# Reading a minibinder's interface with a bacterial antibiotic biosynthesis monooxygenase

The starting design is a 93-residue, three-helix minibinder that lays its first two helices against a bacterial antibiotic biosynthesis monooxygenase. All structures and binding outcomes here are computed, not measured.

Target sequence: MILRRWRGVIRTAEREAYRAYIAGTGGSDYTSTLGNLGWQMLFRDLGDGTSEVVTMSWWRSLDDIRAFAGADIAVARYYPEDDRFLLERPREVEHSEVADGSLFSG

Starting binder: MSNEERMARIERRVREAAYTLVDVEHVLQERERESPGEAVEALIRRYEVIKAAYKEIVRKVRESDGSAEALAELERMLDELEAALAELVRRLQ

A model of the two together, with the target as the first chain:
Amino acid sequence: MILRRWRGVIRTAEREAYRAYIAGTGGSDYTSTLGNLGWQMLFRDLGDGTSEVVTMSWWRSLDDIRAFAGADIAVARYYPEDDRFLLERPREVEHSEVADGSLFSG
Amino acid sequence: MSNEERMARIERRVREAAYTLVDVEHVLQERERESPGEAVEALIRRYEVIKAAYKEIVRKVRESDGSAEALAELERMLDELEAALAELVRRLQ
């Protein structure tokens, strides 16, 4: 299992608009790609009117990620309106092998 | 060929179609940026129709019971998708 992690920065005031935009774009494409196991979007207030955004997506294999991201899976995938929101826009994303973990449970 | 082997083959065809769709999307985005107009917009509309059909196939693969009838339907849908995608690729060359 592979974790694909992307990080950007947005204006804090635009969190909900950005969340909705991503749900209809990258979120839709995650769930519509065979081999995607799930995804999450995380916000963290940076304290200066901006927020860190992280998307995490889990995949069965690198081949399945290629079906989402293209031949060079390290390159971040962007959608037409991303430039409206993003204050920091990385070229590349990180992939990690999931070595261990647990579900949220009591 | 067993139904299990047919499903594995279907999944490979779905993956290959996805690779092509991502490549096509990149080309269309670049052309729209460089030379916006009705011809590029028409190609984008064709791409969106094909992508919607692809998403329906993925949904059906996930919901499939693996029966011969379900696999035959998926194979028919993939035949149509692949033909439409090949034509779109040809128009981009």

On binder helix 1, Glu11 and Val14 rest against target Leu34, while Ala18, Tyr19 and Val22 cover the target stretch from Asp63 to Gly70. Binder Arg15 and Glu25 form salt bridges with target Asp64 and Arg77, respectively. On helix 2, Lys51 and Lys55 pair with target Asp29, while Val58, Val61 and Arg62 meet the target segment from Thr31 to Leu34.

Each variant is compared with the baseline, the best design so far. Its mutations carry forward only if predicted binding improves.

## A18R and V58Y

With A18R and V58Y present, the binder's hold is predicted to loosen greatly. Binder Ala18 originally lies against target Ala67, and Val58 against target Ser32, but the variant cannot be placed reliably. Either larger side chain could be crowding the interface.

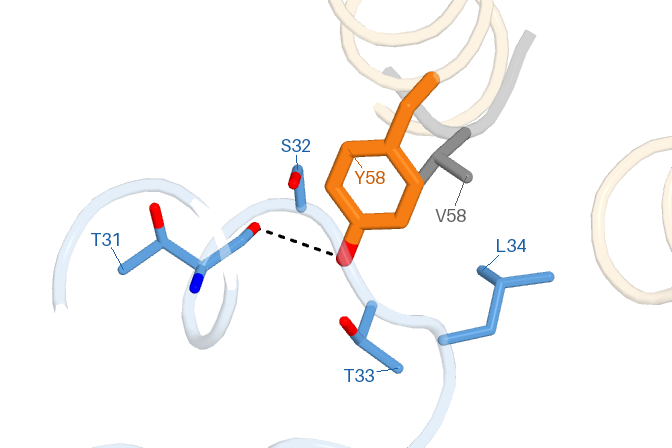
V58Y beside target Thr31 to Leu34, with the old side chain gray, the new one orange and target residues blue. Dashes in these pictures mark polar contacts in a single prediction; only those that persist from model to model count as bonds in the text.

## A8E

Given A8E, the variant is expected to bind about as well as the baseline. Neither alanine nor glutamate at this helix 1 position keeps contact with the target, so the added charge probably has little to act on.

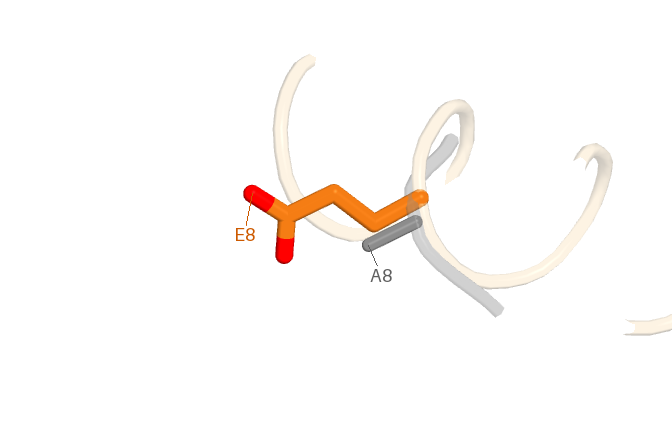
A8E, with no target residue near enough to draw.

## V14I and K55R

Together, V14I and K55R are roughly neutral for predicted binding. Binder Ile14 meets target Leu34 as valine does. Binder Arg55 preserves lysine's links to target Ser28 and Asp29 and adds a hydrogen bond to Ser32. Binder Val58 and Val61 lose their target contacts, perhaps offsetting that addition.

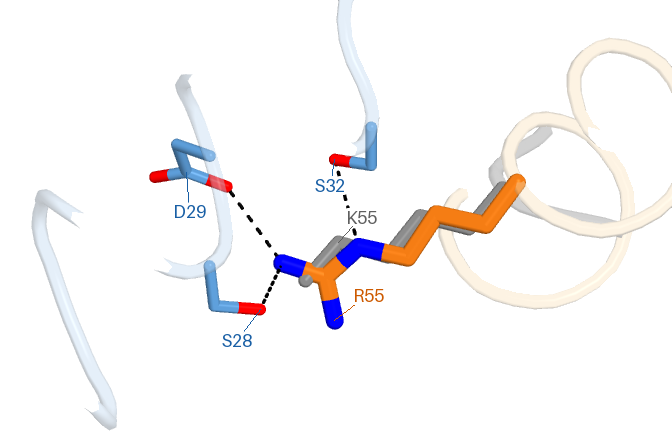
K55R with target Ser28, Asp29 and Ser32.

## R62Q

The binder with R62Q approximately matches the baseline in computed binding. Binder Arg62 hydrogen-bonds to the target backbone at Thr31 and Thr33, whereas the shorter, neutral glutamine reaches only Thr31. Neither the charge nor the Thr33 bond seems essential.

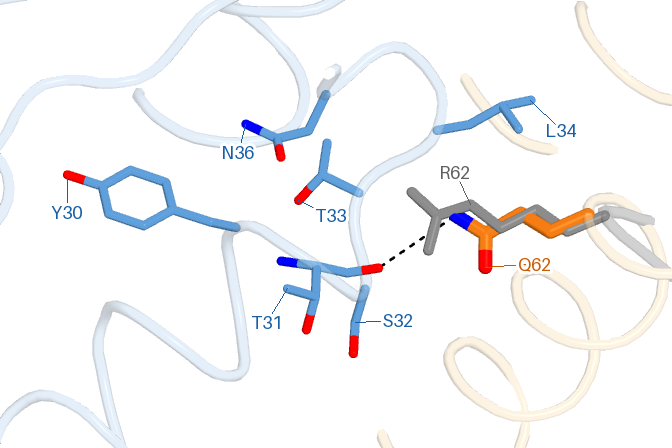
R62Q with target Tyr30 to Leu34 and Asn36.

## V22R

Benchmarked against the baseline, the V22R variant ranks lower for predicted binding. Binder Val22 sits against target Gly70. Arginine instead hydrogen-bonds to the backbone of target Phe68 and lies against target Arg77. Bringing positive charges together may cost more than the new bond returns.

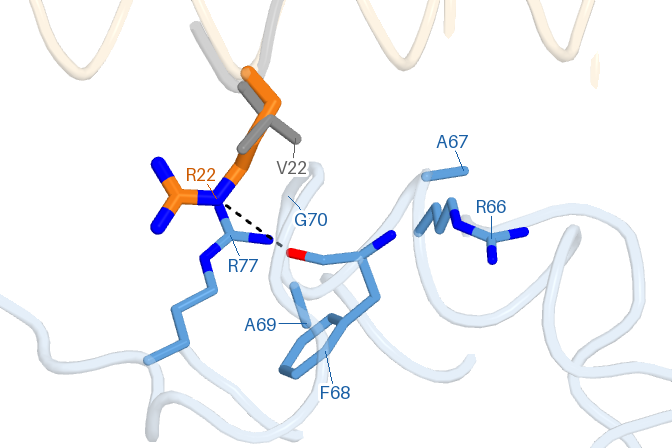
V22R with target Arg66 to Gly70 and Arg77.

## E25D and K55S

When binding is modelled, E25D and K55S together do little to help or hurt. Binder Asp25 keeps the salt bridge to target Arg77. Binder Ser55 gives up lysine's bonds to target Ser28 and Asp29 and only grazes Ser32, while binder Tyr19 loses its hydrogen bond to target Asp63. New contacts may compensate: binder Val22 meets target Phe68, and binder Gln29 engages target Tyr78 and Tyr79.

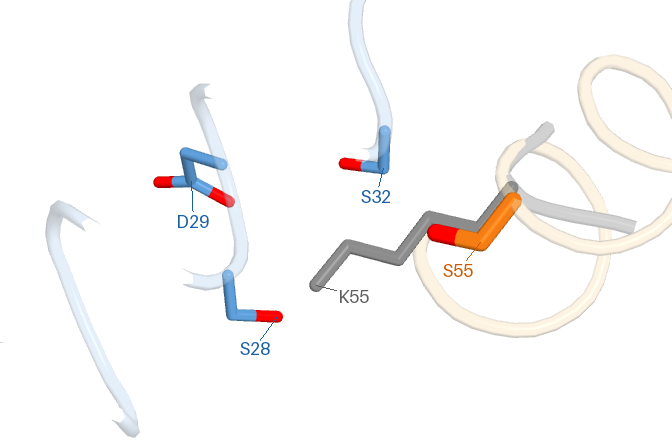
K55S with target Ser28, Asp29 and Ser32.

## R15E

Provided R15E is present, the binder's hold is expected to loosen. Binder Arg15 touches target Asp63 and pairs with Asp64, though close to the target's positive Arg60. Glutamate reverses this arrangement, pairing with Arg60 but facing Asp64, and binder Tyr19 loses its backbone bond to Asp63. This largely acidic patch apparently prefers a positive partner.

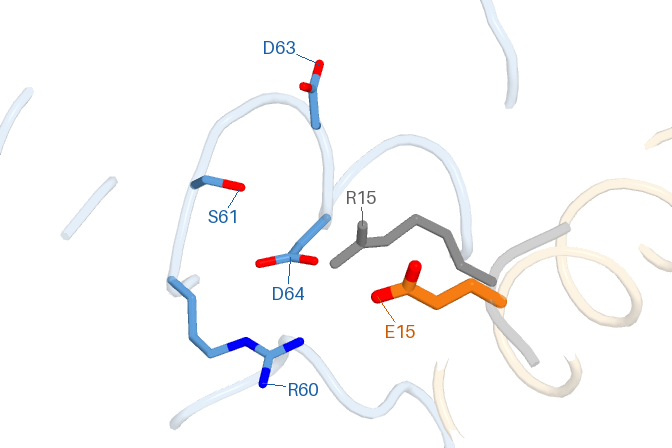
R15E with target Arg60, Ser61, Asp63 and Asp64.

## R15T and Y19W

Given R15T and Y19W, the variant is expected to fall short of the baseline. Binder Thr15 only brushes the target, forfeiting the Asp64 salt bridge, and binder Val61 leaves target Leu34. Binder Trp19 retains tyrosine's contacts with target Asp63, Arg66 and Ala67. The missing bridge is a plausible cause, although tryptophan's effect is not isolated.

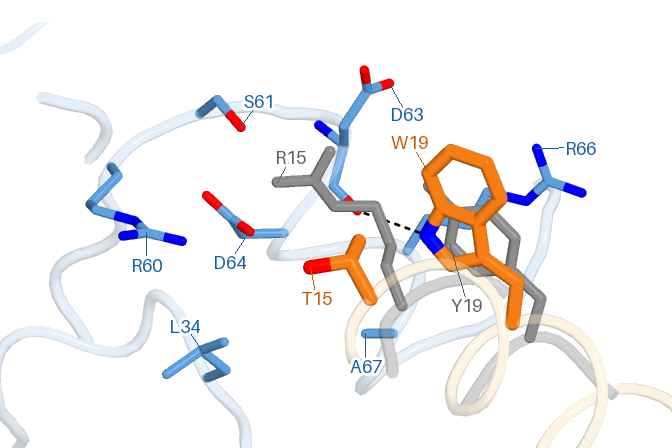
Y19W and R15T with target Leu34, Arg60, Asp63, Asp64, Arg66 and Ala67.

## H26L

H26L is a predicted gain for binding and joins the baseline. Neither histidine nor leucine at this helix 1 position holds a steady target contact, so contacts do not explain the gain. Leucine's greater tendency to form helices might contribute.

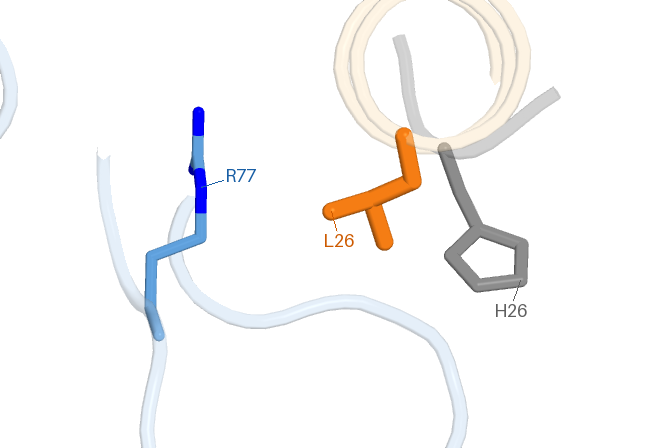
H26L with target Arg77.

## V22E

The binder with V22E is predicted to underperform the baseline by a wide margin. Binder Val22 now rests on target Phe68 and Gly70, while the glutamate variant finds no dependable bound arrangement. Since arginine also fares poorly here, the site seems to favor a compact nonpolar group over a longer one of either charge.

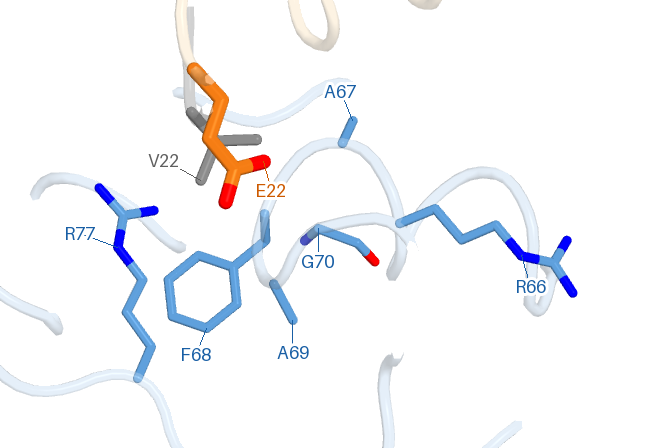
V22E with target Arg66 to Gly70 and Arg77.

## E11W and Q29W

Against the baseline, the variant with E11W and Q29W ranks far lower for computed binding. Beforehand, binder Glu11 lies against target Leu34, and binder Gln29 skims target Tyr78 to Pro80. Afterward, the binder's placement is uncertain. Bulky rings may fit poorly at either of these helix 1 sites.

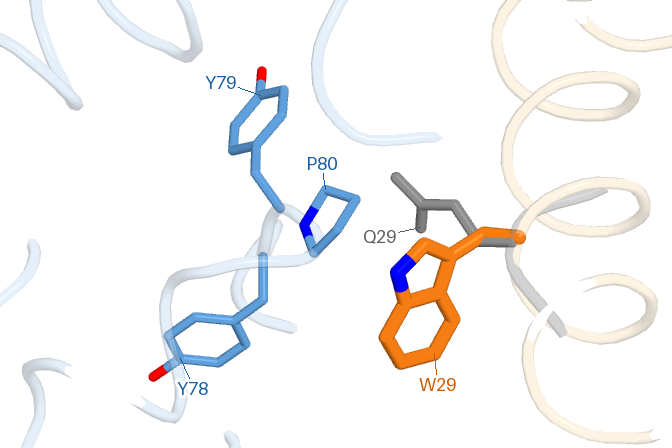
Q29W, with the variant laid onto the earlier design's pose, beside target Tyr78, Tyr79 and Pro80.

## R91A

Binding is computed for R91A, which makes little difference. Binder position 91 lies on helix 3 and has no lasting target contact with either side chain, consistent with this indifference.

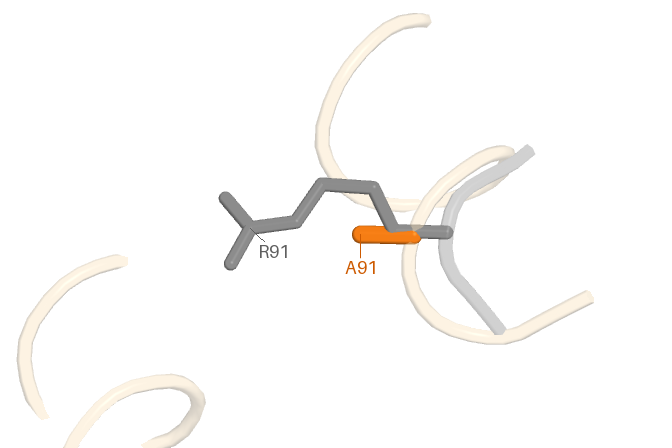
R91A, with no target residue in drawing range.

## V24A and Y47H

With V24A and Y47H present, the binder's hold is predicted to tighten, and both enter the baseline. Position 24 on helix 1 and position 47 on helix 2 lack steady target contacts before and after. Smaller side chains might adjust how the helices settle together, but the contacts offer no explanation, and neither mutation can be credited alone.

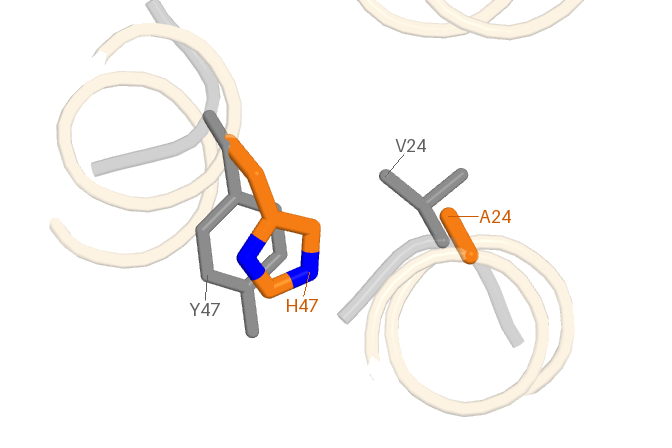
Y47H and V24A, with no target residue close enough to show.

## Y19Q and Q29Y

Given Y19Q and Q29Y, binding is expected to fall far short of the baseline. Binder Gln19 still touches target Arg66 but loses tyrosine's contact with Ala67 and its backbone bond to Asp63. Binder Tyr29 trades glutamine's hydrogen bond to the target Tyr78 backbone for contact with Pro80. Binder Val22 also shifts from target Gly70 to Arg77. Either mutation could be unseating helix 1.

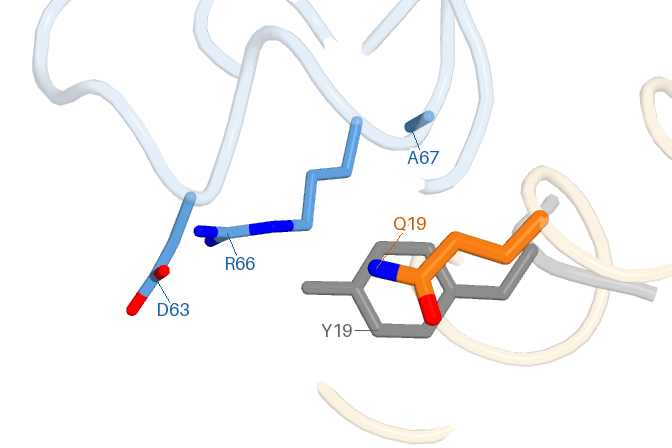
Y19Q with target Asp63, Arg66 and Ala67.

## L26R and Y54I

L26R with Y54I is a large predicted loss for binding. Binder Leu26 only grazes target Ala69 and Gly70, whereas arginine hydrogen-bonds to the Ala69 backbone. On helix 2, Ile54 loses tyrosine's light touch on target Ser32 to Leu34. Meanwhile, binder Tyr19 moves from target Asp63 and Ala67 toward Gly70 and Ala71. That displacement may outweigh the new bond.

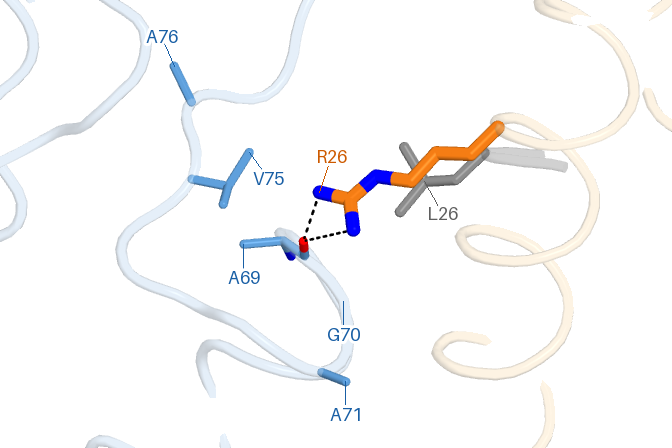
L26R with target Ala69, Gly70, Ala71, Val75 and Ala76.

## A72S

The binder with A72S roughly matches the baseline in modelled binding. This helix 3 position makes no persistent target contact as alanine or serine, so the added hydroxyl gains no partner across the interface.

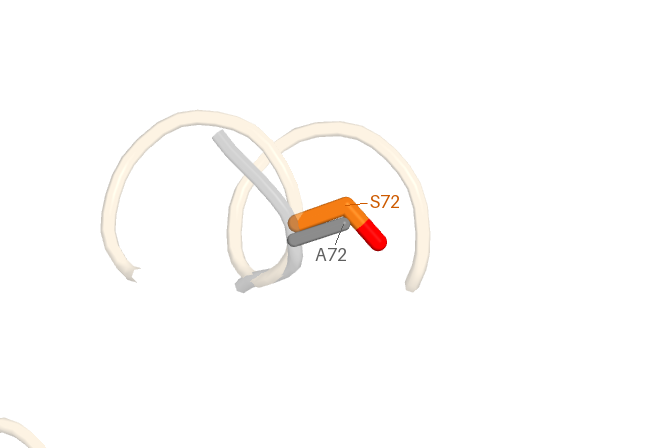
A72S, with no target residue near enough to appear.

## Y19N and E25W

Compared with the baseline, the variant with Y19N and E25W ranks lower for predicted binding. Binder Asn19 keeps contact with target Arg66 but not Asp63 or Ala67. Binder Trp25 leans on target Pro80, removing a like-charge approach to target Asp29 but also the salt bridge to Arg77. Losing the tyrosine ring, the bridge or both may be responsible.

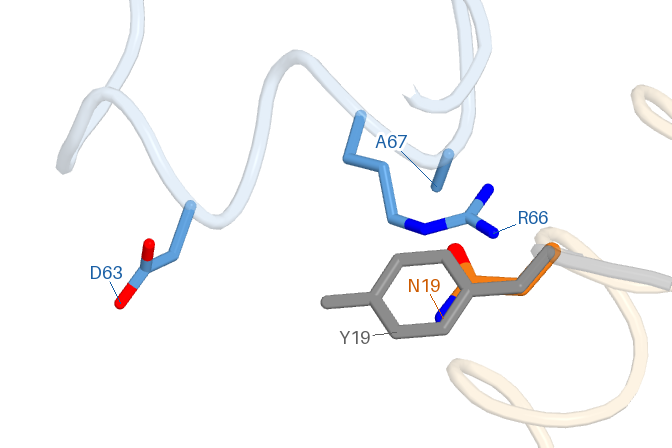
Y19N with target Asp63, Arg66 and Ala67.

## A18G and A52G

When binding is modelled, A18G and A52G together help, and both join the baseline. Binder Gly18 touches target Ala67 more lightly than alanine does, and position 52 on helix 2 has no steady target contact either way. Binder Val22 now reaches Ala67 and binder Glu11 pairs with target Arg60, although binder Val61 leaves target Leu34. Removing the methyl group at position 18 may let helix 1 settle closer, but the mutations are not tested separately.

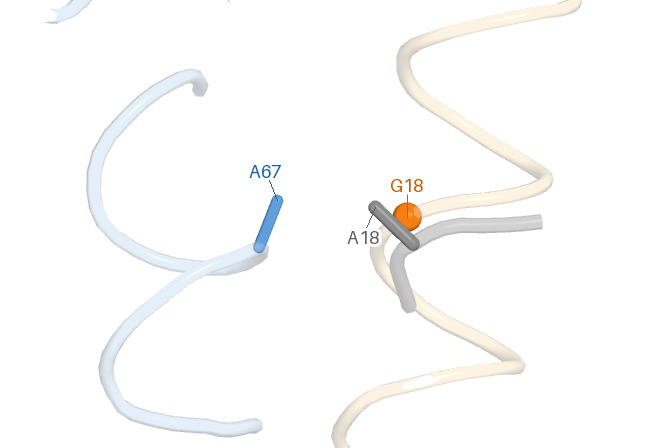
A18G with target Ala67.

## E30R and G37S

Provided E30R and G37S are present, the binder's hold is expected to stay about the same. Neither position 30 on helix 1 nor position 37 in the following loop engages the target steadily, before or after. Binder Arg15 gains contact with target Asp63 without evident benefit.

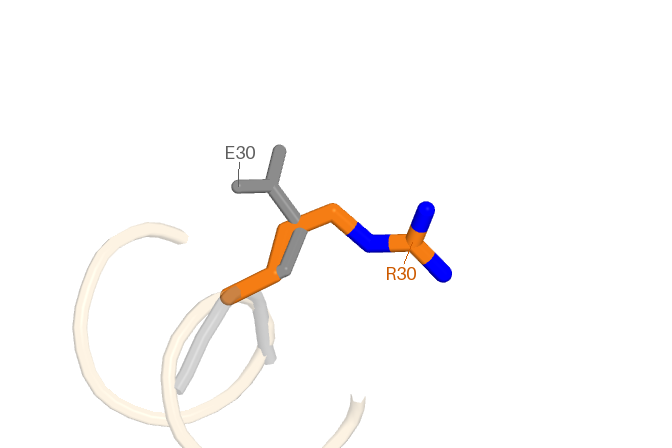
E30R, with no target residue close enough to draw.

## The final design and what the target wants

The best design carries A18G, V24A, H26L, Y47H and A52G. It ranks far above the start for predicted binding, and its interface is modelled with confidence.

Final binder: MSNEERMARIERRVREAGYTLVDAELVLQERERESPGEAVEALIRRHEVIKGAYKEIVRKVRESDGSAEALAELERMLDELEAALAELVRRLQ

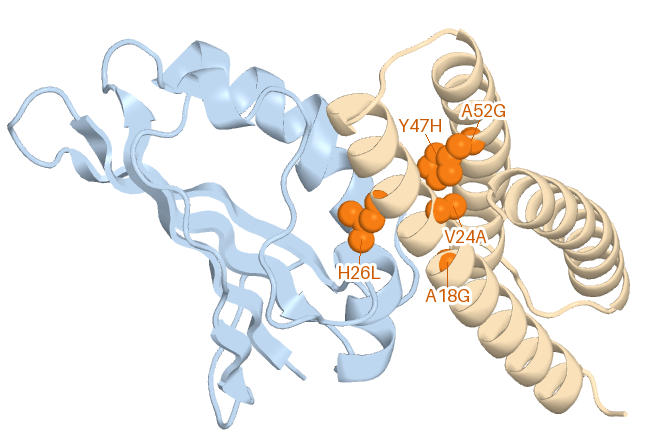
The whole final complex, with the target pale blue, the binder pale orange and side chains that differ from the start as orange spheres.

The predictions favor an interface centered on binder helix 1: arginine at 15 for target Asp64, tyrosine at 19 across target Asp63, Arg66 and Ala67, and a compact nonpolar residue at 22. A very small residue also seems suitable at 18, though the evidence at 18 and 19 comes from paired mutations. Around this center, binder Glu11, Asp23 and Glu25 pair with target Arg60, Arg66 and Arg77, respectively, while binder Val14 and Val58 cover target Leu34.

Helix 2 supplies Lys51 and Lys55 for target Asp29 and Arg62 for the target backbone, with some latitude at 55 and 62. The favored variants all change residues with little or no target contact afterward, so positions around the interface deserve attention too.

The predictions disfavor charge at binder position 22 and an acid at 15. Less certainly, they argue against small polar residues at 19 and added bulk at 11, 18, 29 or 58.